# Tuning an antibody Fv against a helical site on a DUF2470 protein

A tyrosine sat among the helices of this site, in the company of two arginines, a phenylalanine and several acidic side chains. The target was a DUF2470 domain-containing protein from an Actinomycetes bacterium, and the binder was an antibody Fv. All structures and binding outcomes here were computed, not measured.

Target sequence: MSFDPEIVAGVCGYMNSNQAENNVFMVQWLGERREATSATMIGFDETGVDFSARVGDEETVVRLPWTHEISTRDEVREQLFVLLDRAMQVYEP

Starting Fv: VH: EVQLVESGGGLVQPGGSLRLSCAASGLTIEYDDMRWVRQAPGKGLEWVSLIKYSGRTNYADSVKGRFIISRHNSKNILYLQMNSLRAEDTAVYFCARDEFDKGLDVWGQGTAVTVSA VL: DIQLTQSPSFLSASVGDRVTITCRASQGINNLLAWYQQKPGRAPKLLIYAASILQSGVPSRFSGSGSGTVFTLTISSLQPEDFATYYCQQLYSFPFTFGQGTKLEIK

Numbering runs sequentially along each chain rather than following an antibody scheme. Binder residues are marked VH or VL, and unmarked residues belong to the target. Each design was compared with the parent sequence, meaning the best one up to that point.

## 1. VL Y49F and Y92D

With VL Y49F and Y92D, predicted binding came out far weaker than for the parent sequence. VL Tyr92 in CDR-L3 had rested against Ser17 and hydrogen-bonded to Asn18 through the backbone, while framework VL Tyr49 only grazed Arg73. The variant could not be placed reliably, and either mutation might have been responsible.

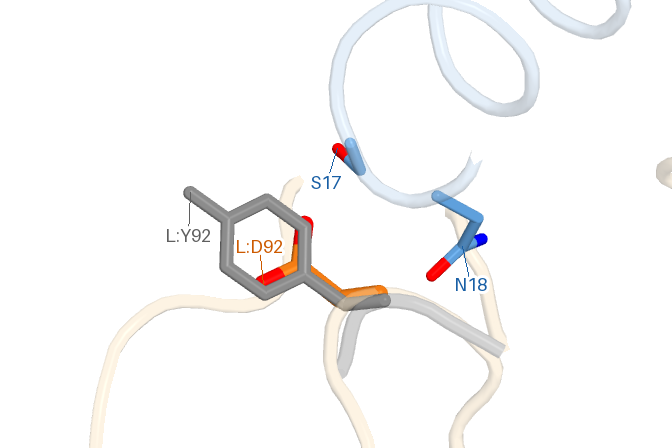
VL Y92D beside Ser17 and Asn18, with the old side chain gray, the new one orange and target residues blue. Only one of the repeated predictions is pictured each time, with dashes for its possible hydrogen bonds; some don't hold up in repeat predictions, and the text doesn't count them.

## 2. VL L91T

VL L91T was predicted to leave binding about unchanged. VL Thr91 kept the backbone hydrogen bond to Asn18, which probably depended little on the side chain. The parent sequence stayed.

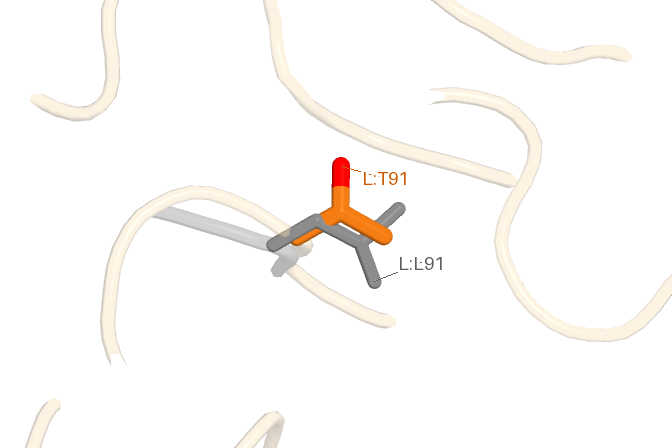
VL L91T, with no target residue near enough to draw.

## 3. VH E99R and VL S52A

Incorporating VH E99R and VL S52A sharply reduced predicted affinity, leaving no dependable binding mode. VH Glu99 in CDR-H3 had formed salt bridges with Arg73 and Arg77, which an arginine would likely repel. However, VL Ser52 also lost the hydroxyl suited to its hydrogen bond with Glu6.

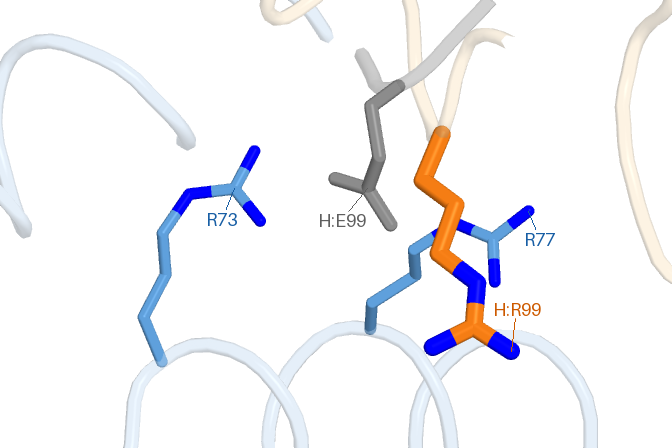
VH E99R laid onto the earlier design's pose, with Arg73 and Arg77.

## 4. VH K102D and VL L91S

With VH K102D and VL L91S, modelled binding was far weaker, and the Fv's position became uncertain. VH Lys102 had lain against Arg73 despite their like charges, and VL Leu91 had bonded to Asn18 through the backbone. Aspartate might look a better partner for arginine, but it may have sacrificed the lysine's packing.

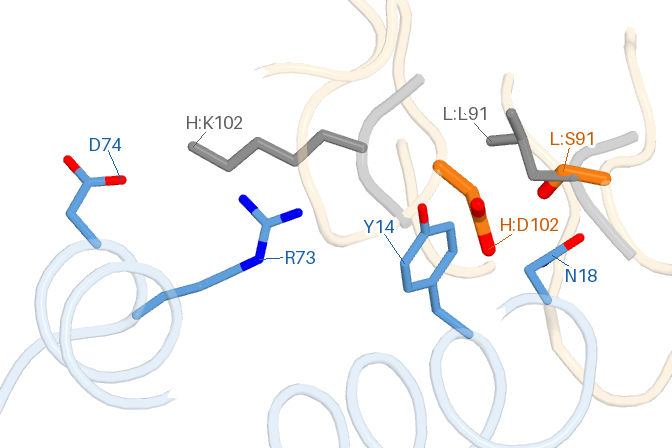
VH K102D and VL L91S, with Tyr14, Asn18, Arg73 and Asp74.

## 5. VH D33Y and VL N31F

VH D33Y with VL N31F was predicted to make a much poorer binder, without a trustworthy docked structure. VH Asp33 had only brushed Arg77, and VL Asn31 had skimmed Glu6, Ala9 and Gly10. One or both rings may have been too bulky.

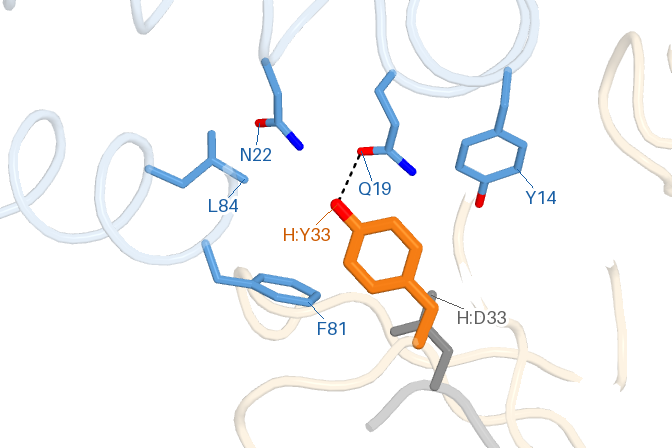
VH D33Y, with Tyr14, Gln19, Asn22, Phe81 and Leu84.

## 6. VL Y49N and L91M

Introducing VL Y49N and L91M cut expected affinity heavily and left the binding mode unresolved. The old contacts, a light touch on Arg73 and a backbone bond to Asn18 respectively, did not explain so large a loss.

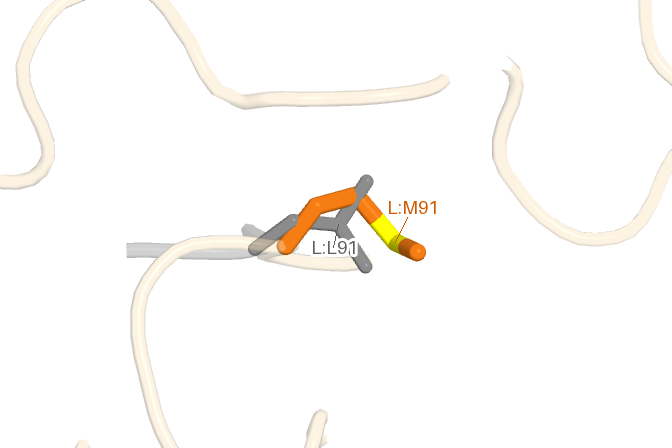
VL L91M, with no target residue within drawing range.

## 7. VL N31R

With VL N31R alone, predicted binding came out far weaker, and no reliable complex emerged. Nearby Glu6 might have offered a salt bridge, but this CDR-L1 position also faced Ala9 and Gly10, where a long side chain plausibly lacked room.

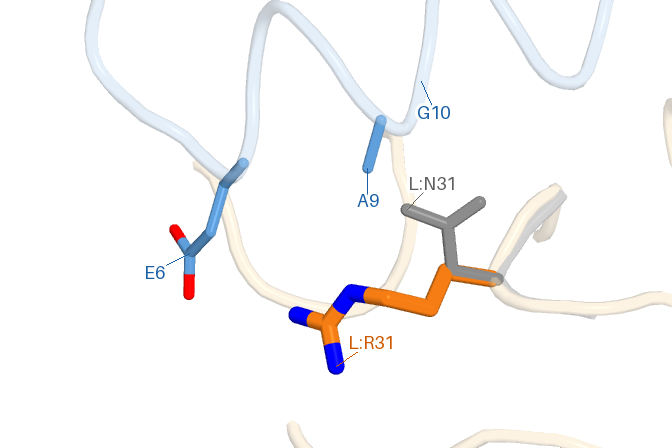
VL N31R overlaid on the earlier design's pose, with Glu6, Ala9 and Gly10.

## 8. VH E99D

VH E99D was predicted to give a better binder and became the parent sequence. VH Asp99 kept the salt bridges to Arg73 and Arg77 and the backbone bond to Arg73. It remained near the like-charged Asp74 and gave up packing against Arg77. With no contact gained, the shorter side chain perhaps simply held the charge in a better position.

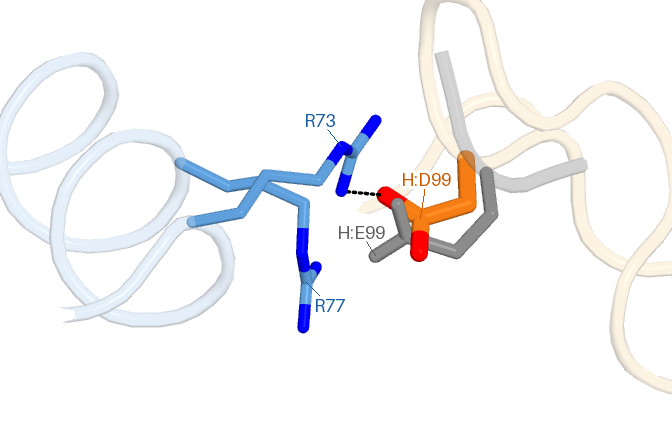
VH E99D, with Arg73 and Arg77.

## 9. VH Y53H and D101S

Incorporating VH Y53H and D101S greatly reduced predicted affinity, with no convincing placement. VH Tyr53 in CDR-H2 had leaned on Phe81, while VH Asp101 had sat against Gly10 and Val11 and paired with Arg73. The smaller ring, the lost charge or both could have mattered.

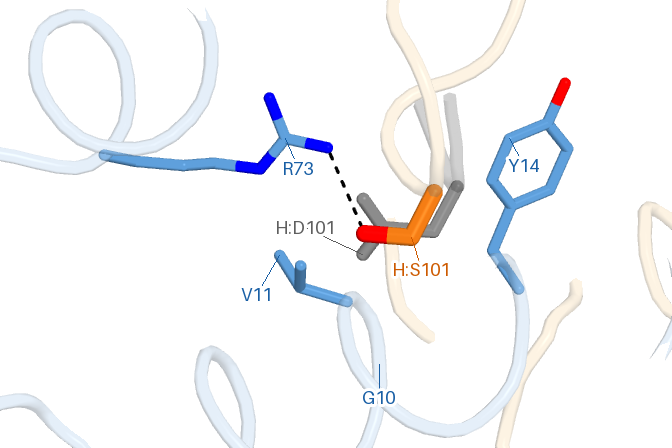
VH D101S, with Gly10, Val11, Tyr14 and Arg73.

## 10. VL Y49L and Y92L

With VL Y49L and Y92L, computed binding was far weaker and the docking unreliable. In this parent sequence, VL Tyr49 lay against Arg73, and VL Tyr92 made backbone bonds to Ser17 and Asn18. Leucine may have been a poor substitute for a flat ring at either position.

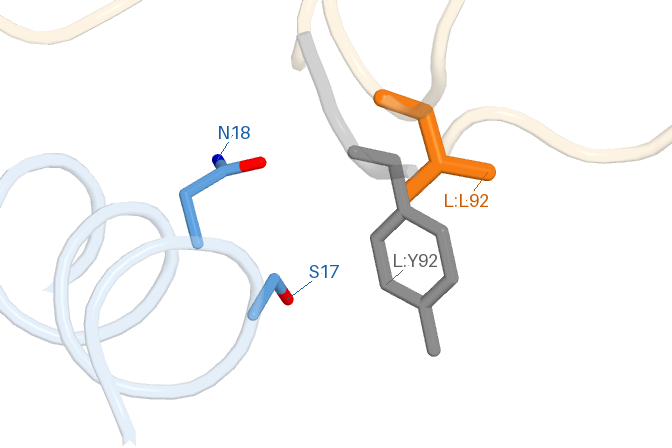
VL Y92L, with Ser17 and Asn18.

## 11. VL L32S

VL L32S was predicted to leave a poorer binder. VL Leu32 had covered Gly13 and Tyr14, whereas serine made no lasting contact, and VL Ile53 also came away from Glu6. New hydrogen bonds from VH Asp33 to Tyr14 and Gln19, and from VH Lys52 to the Asn18 backbone, apparently could not replace that nonpolar packing.

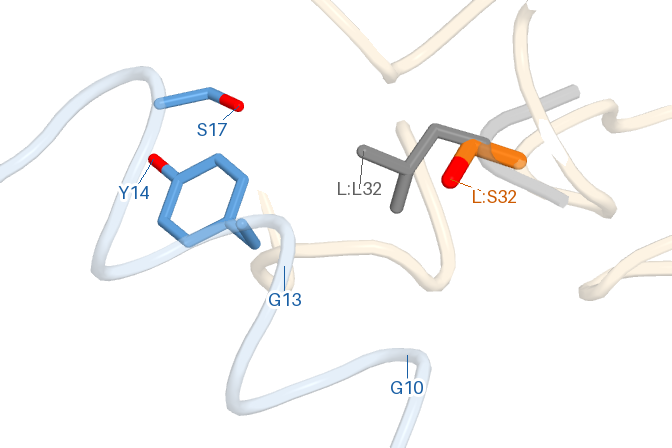
VL L32S, with Gly10, Gly13, Tyr14 and Ser17.

## 12. VL Y92F and F96W

Adding VL Y92F and F96W boosted predicted affinity, and both were carried forward. VL Phe92 kept the backbone bond to Ser17 and settled against that residue, but lost the bond to Asn18. VL Trp96 still touched Asn18 and now hydrogen-bonded to it, as an indole NH can and phenylalanine cannot. Packing of VL position 96 against Tyr14 and of VH Asp101 against Val11 lapsed. The new bond plausibly helped, though neither mutation was tested alone.

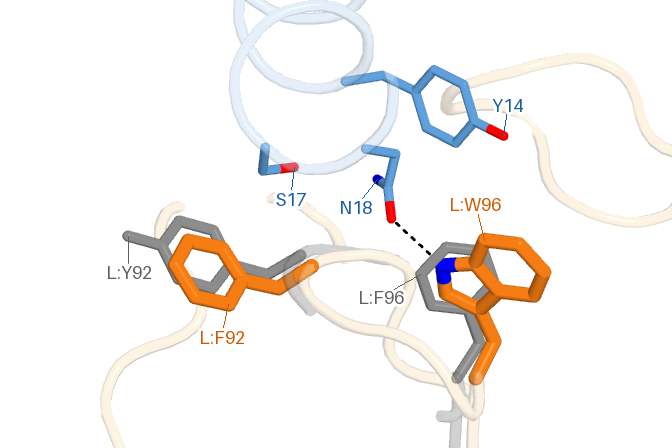
VL Y92F and F96W, with Tyr14, Ser17 and Asn18.

## 13. VH Y31L and VL L91S

With VH Y31L and VL L91S, predicted binding came out weaker. VH Tyr31 had grazed Arg77 and Phe81, and leucine reached only Phe81. VL Ser91 retained the backbone bond to Asn18. Elsewhere, VH Asp101 regained Val11 but VH Phe100 lost Leu80, hinting at a less favorable seating of CDR-H3.

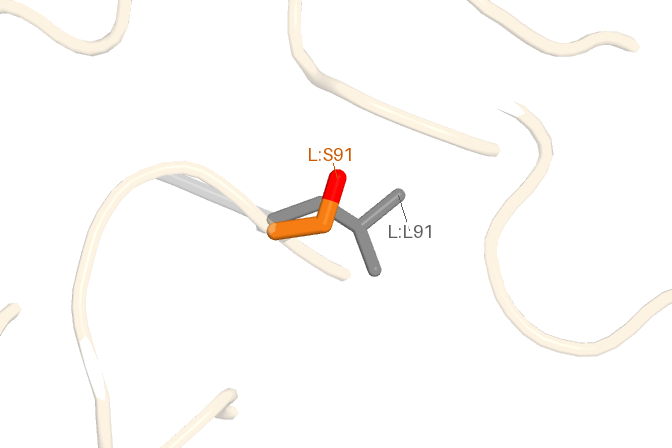
VL L91S, with no target residue close enough to show.

## 14. VL Y49L and F92S

VL Y49L with F92S was predicted to give a far poorer binder that could not be positioned with confidence. VL Phe92 had lain against Ser17 and bonded to it through the backbone, while VL Tyr49 just reached Arg73. Both rings again disappeared together, so their roles could not be separated.

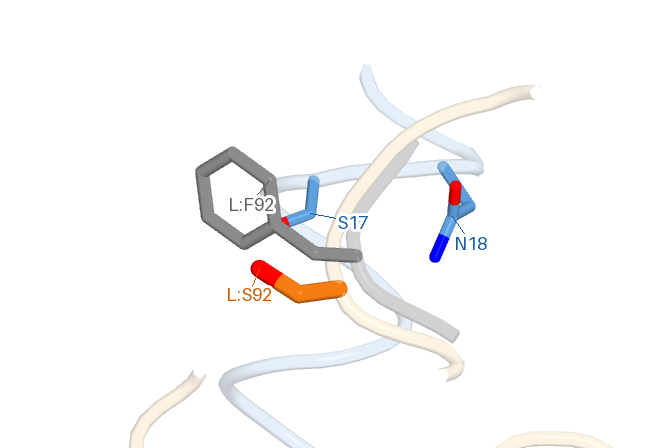
VL F92S, with Ser17 and Asn18.

## 15. VH S54K and VL N31S

Incorporating VH S54K and VL N31S raised expected affinity, giving a new parent sequence. VH Ser54 had made no persistent contact, but the longer, positive lysine reached Asp85 and formed a salt bridge. VL position 31 stayed clear of the target before and after, so the bridge was the likelier, though unproven, cause.

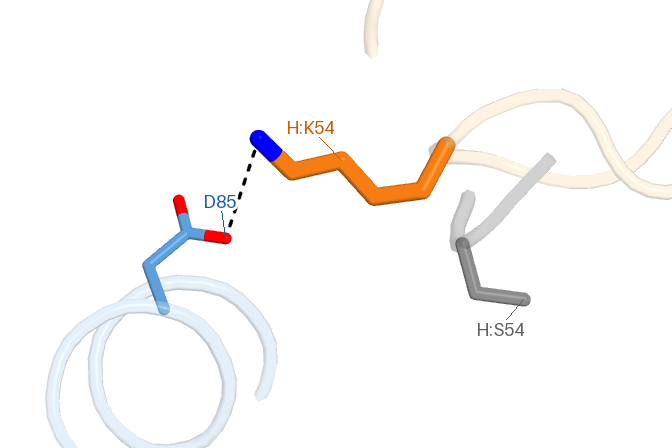
VH S54K, with Asp85.

## 16. VH F100L and D101Q

With VH F100L and D101Q, modelled binding was far weaker, and no credible complex formed. VH Phe100 had nestled among Tyr14, Met15, Arg77, Leu80 and Phe81, while VH Asp101 touched Gly10 and paired with Arg73. Leucine probably filled that pocket less well, and neutral glutamine could not form the salt bridge.

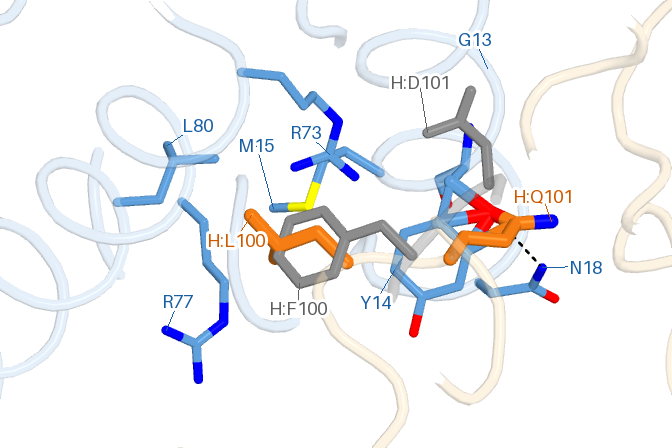
VH F100L and D101Q, with Gly13, Tyr14, Met15, Asn18, Arg73, Arg77 and Leu80.

## 17. VH Y31K and L104P

VH Y31K with L104P was predicted to make a better binder, and both were kept. VH Lys31 in CDR-H1 traded a faint contact with Phe81 for a salt bridge to Asp85, while VH Lys54 lost its own. VH Asp33 gained a hydrogen bond to Gln19, and VH Lys52 bonded to the Asn18 backbone and paired with Glu21. VL Phe92 lost its contacts with Ser17. VH position 104 had no steady target contact either way, though proline may have shaped CDR-H3, so the credit could not be divided.

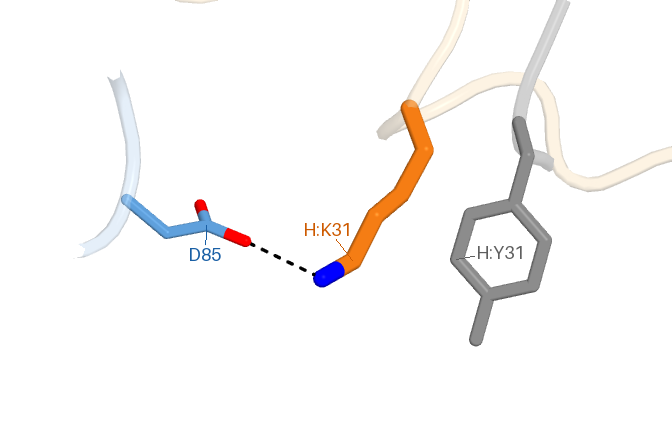
VH Y31K, with Asp85.

## What this target wanted

Design 17 was the best overall, with a confidently modelled interface and far better predicted binding than the start. It carried VH Y31K, S54K, E99D and L104P, plus VL N31S, Y92F and F96W.

Final Fv: VH: EVQLVESGGGLVQPGGSLRLSCAASGLTIEKDDMRWVRQAPGKGLEWVSLIKYKGRTNYADSVKGRFIISRHNSKNILYLQMNSLRAEDTAVYFCARDDFDKGPDVWGQGTAVTVSA VL: DIQLTQSPSFLSASVGDRVTITCRASQGINSLLAWYQQKPGRAPKLLIYAASILQSGVPSRFSGSGSGTVFTLTISSLQPEDFATYYCQQLFSFPWTFGQGTKLEIK

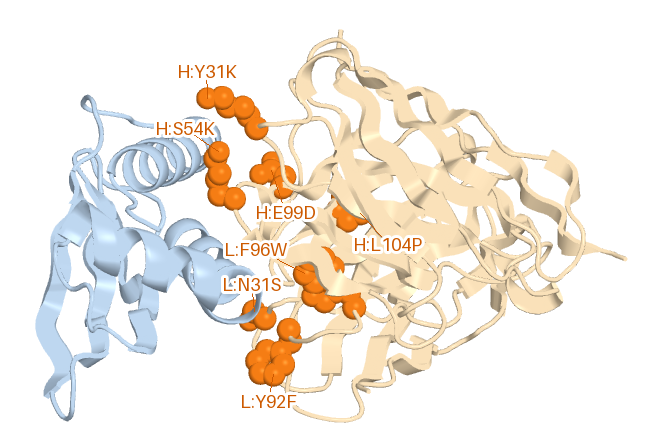
The final complex, with the target pale blue, the binder pale orange and side chains that differ from the start as orange spheres.

The predictions favored an aromatic anchor surrounded by acids. VH Phe100 occupied the pocket around Tyr14, Met15, Leu80 and Phe81, while VH Asp32, Asp99 and Asp101 paired with Arg73 or Arg77. At VH 99, aspartate beat glutamate.

Around that core, they favored lysines near the target's acids, with VH Lys31 at Asp85 and VH Lys52 at Glu21. VH Tyr53 covered Phe81 and Leu84, and VH Lys54 ended up against Met88. The light chain offered nonpolar VL Leu32 over Gly13 and Tyr14, and a hydrogen-bonding ring, VL Trp96, at Asn18. VL 91 bound through the backbone and tolerated threonine.

The clearest things to avoid were arginine at VL 31 and serine at VL 32. Designs also fared badly when they changed the charge at VH 99, 101 or 102, shrank VH Phe100, replaced VL Tyr49 or removed the ring at VL 92, although those warnings all came from paired mutations.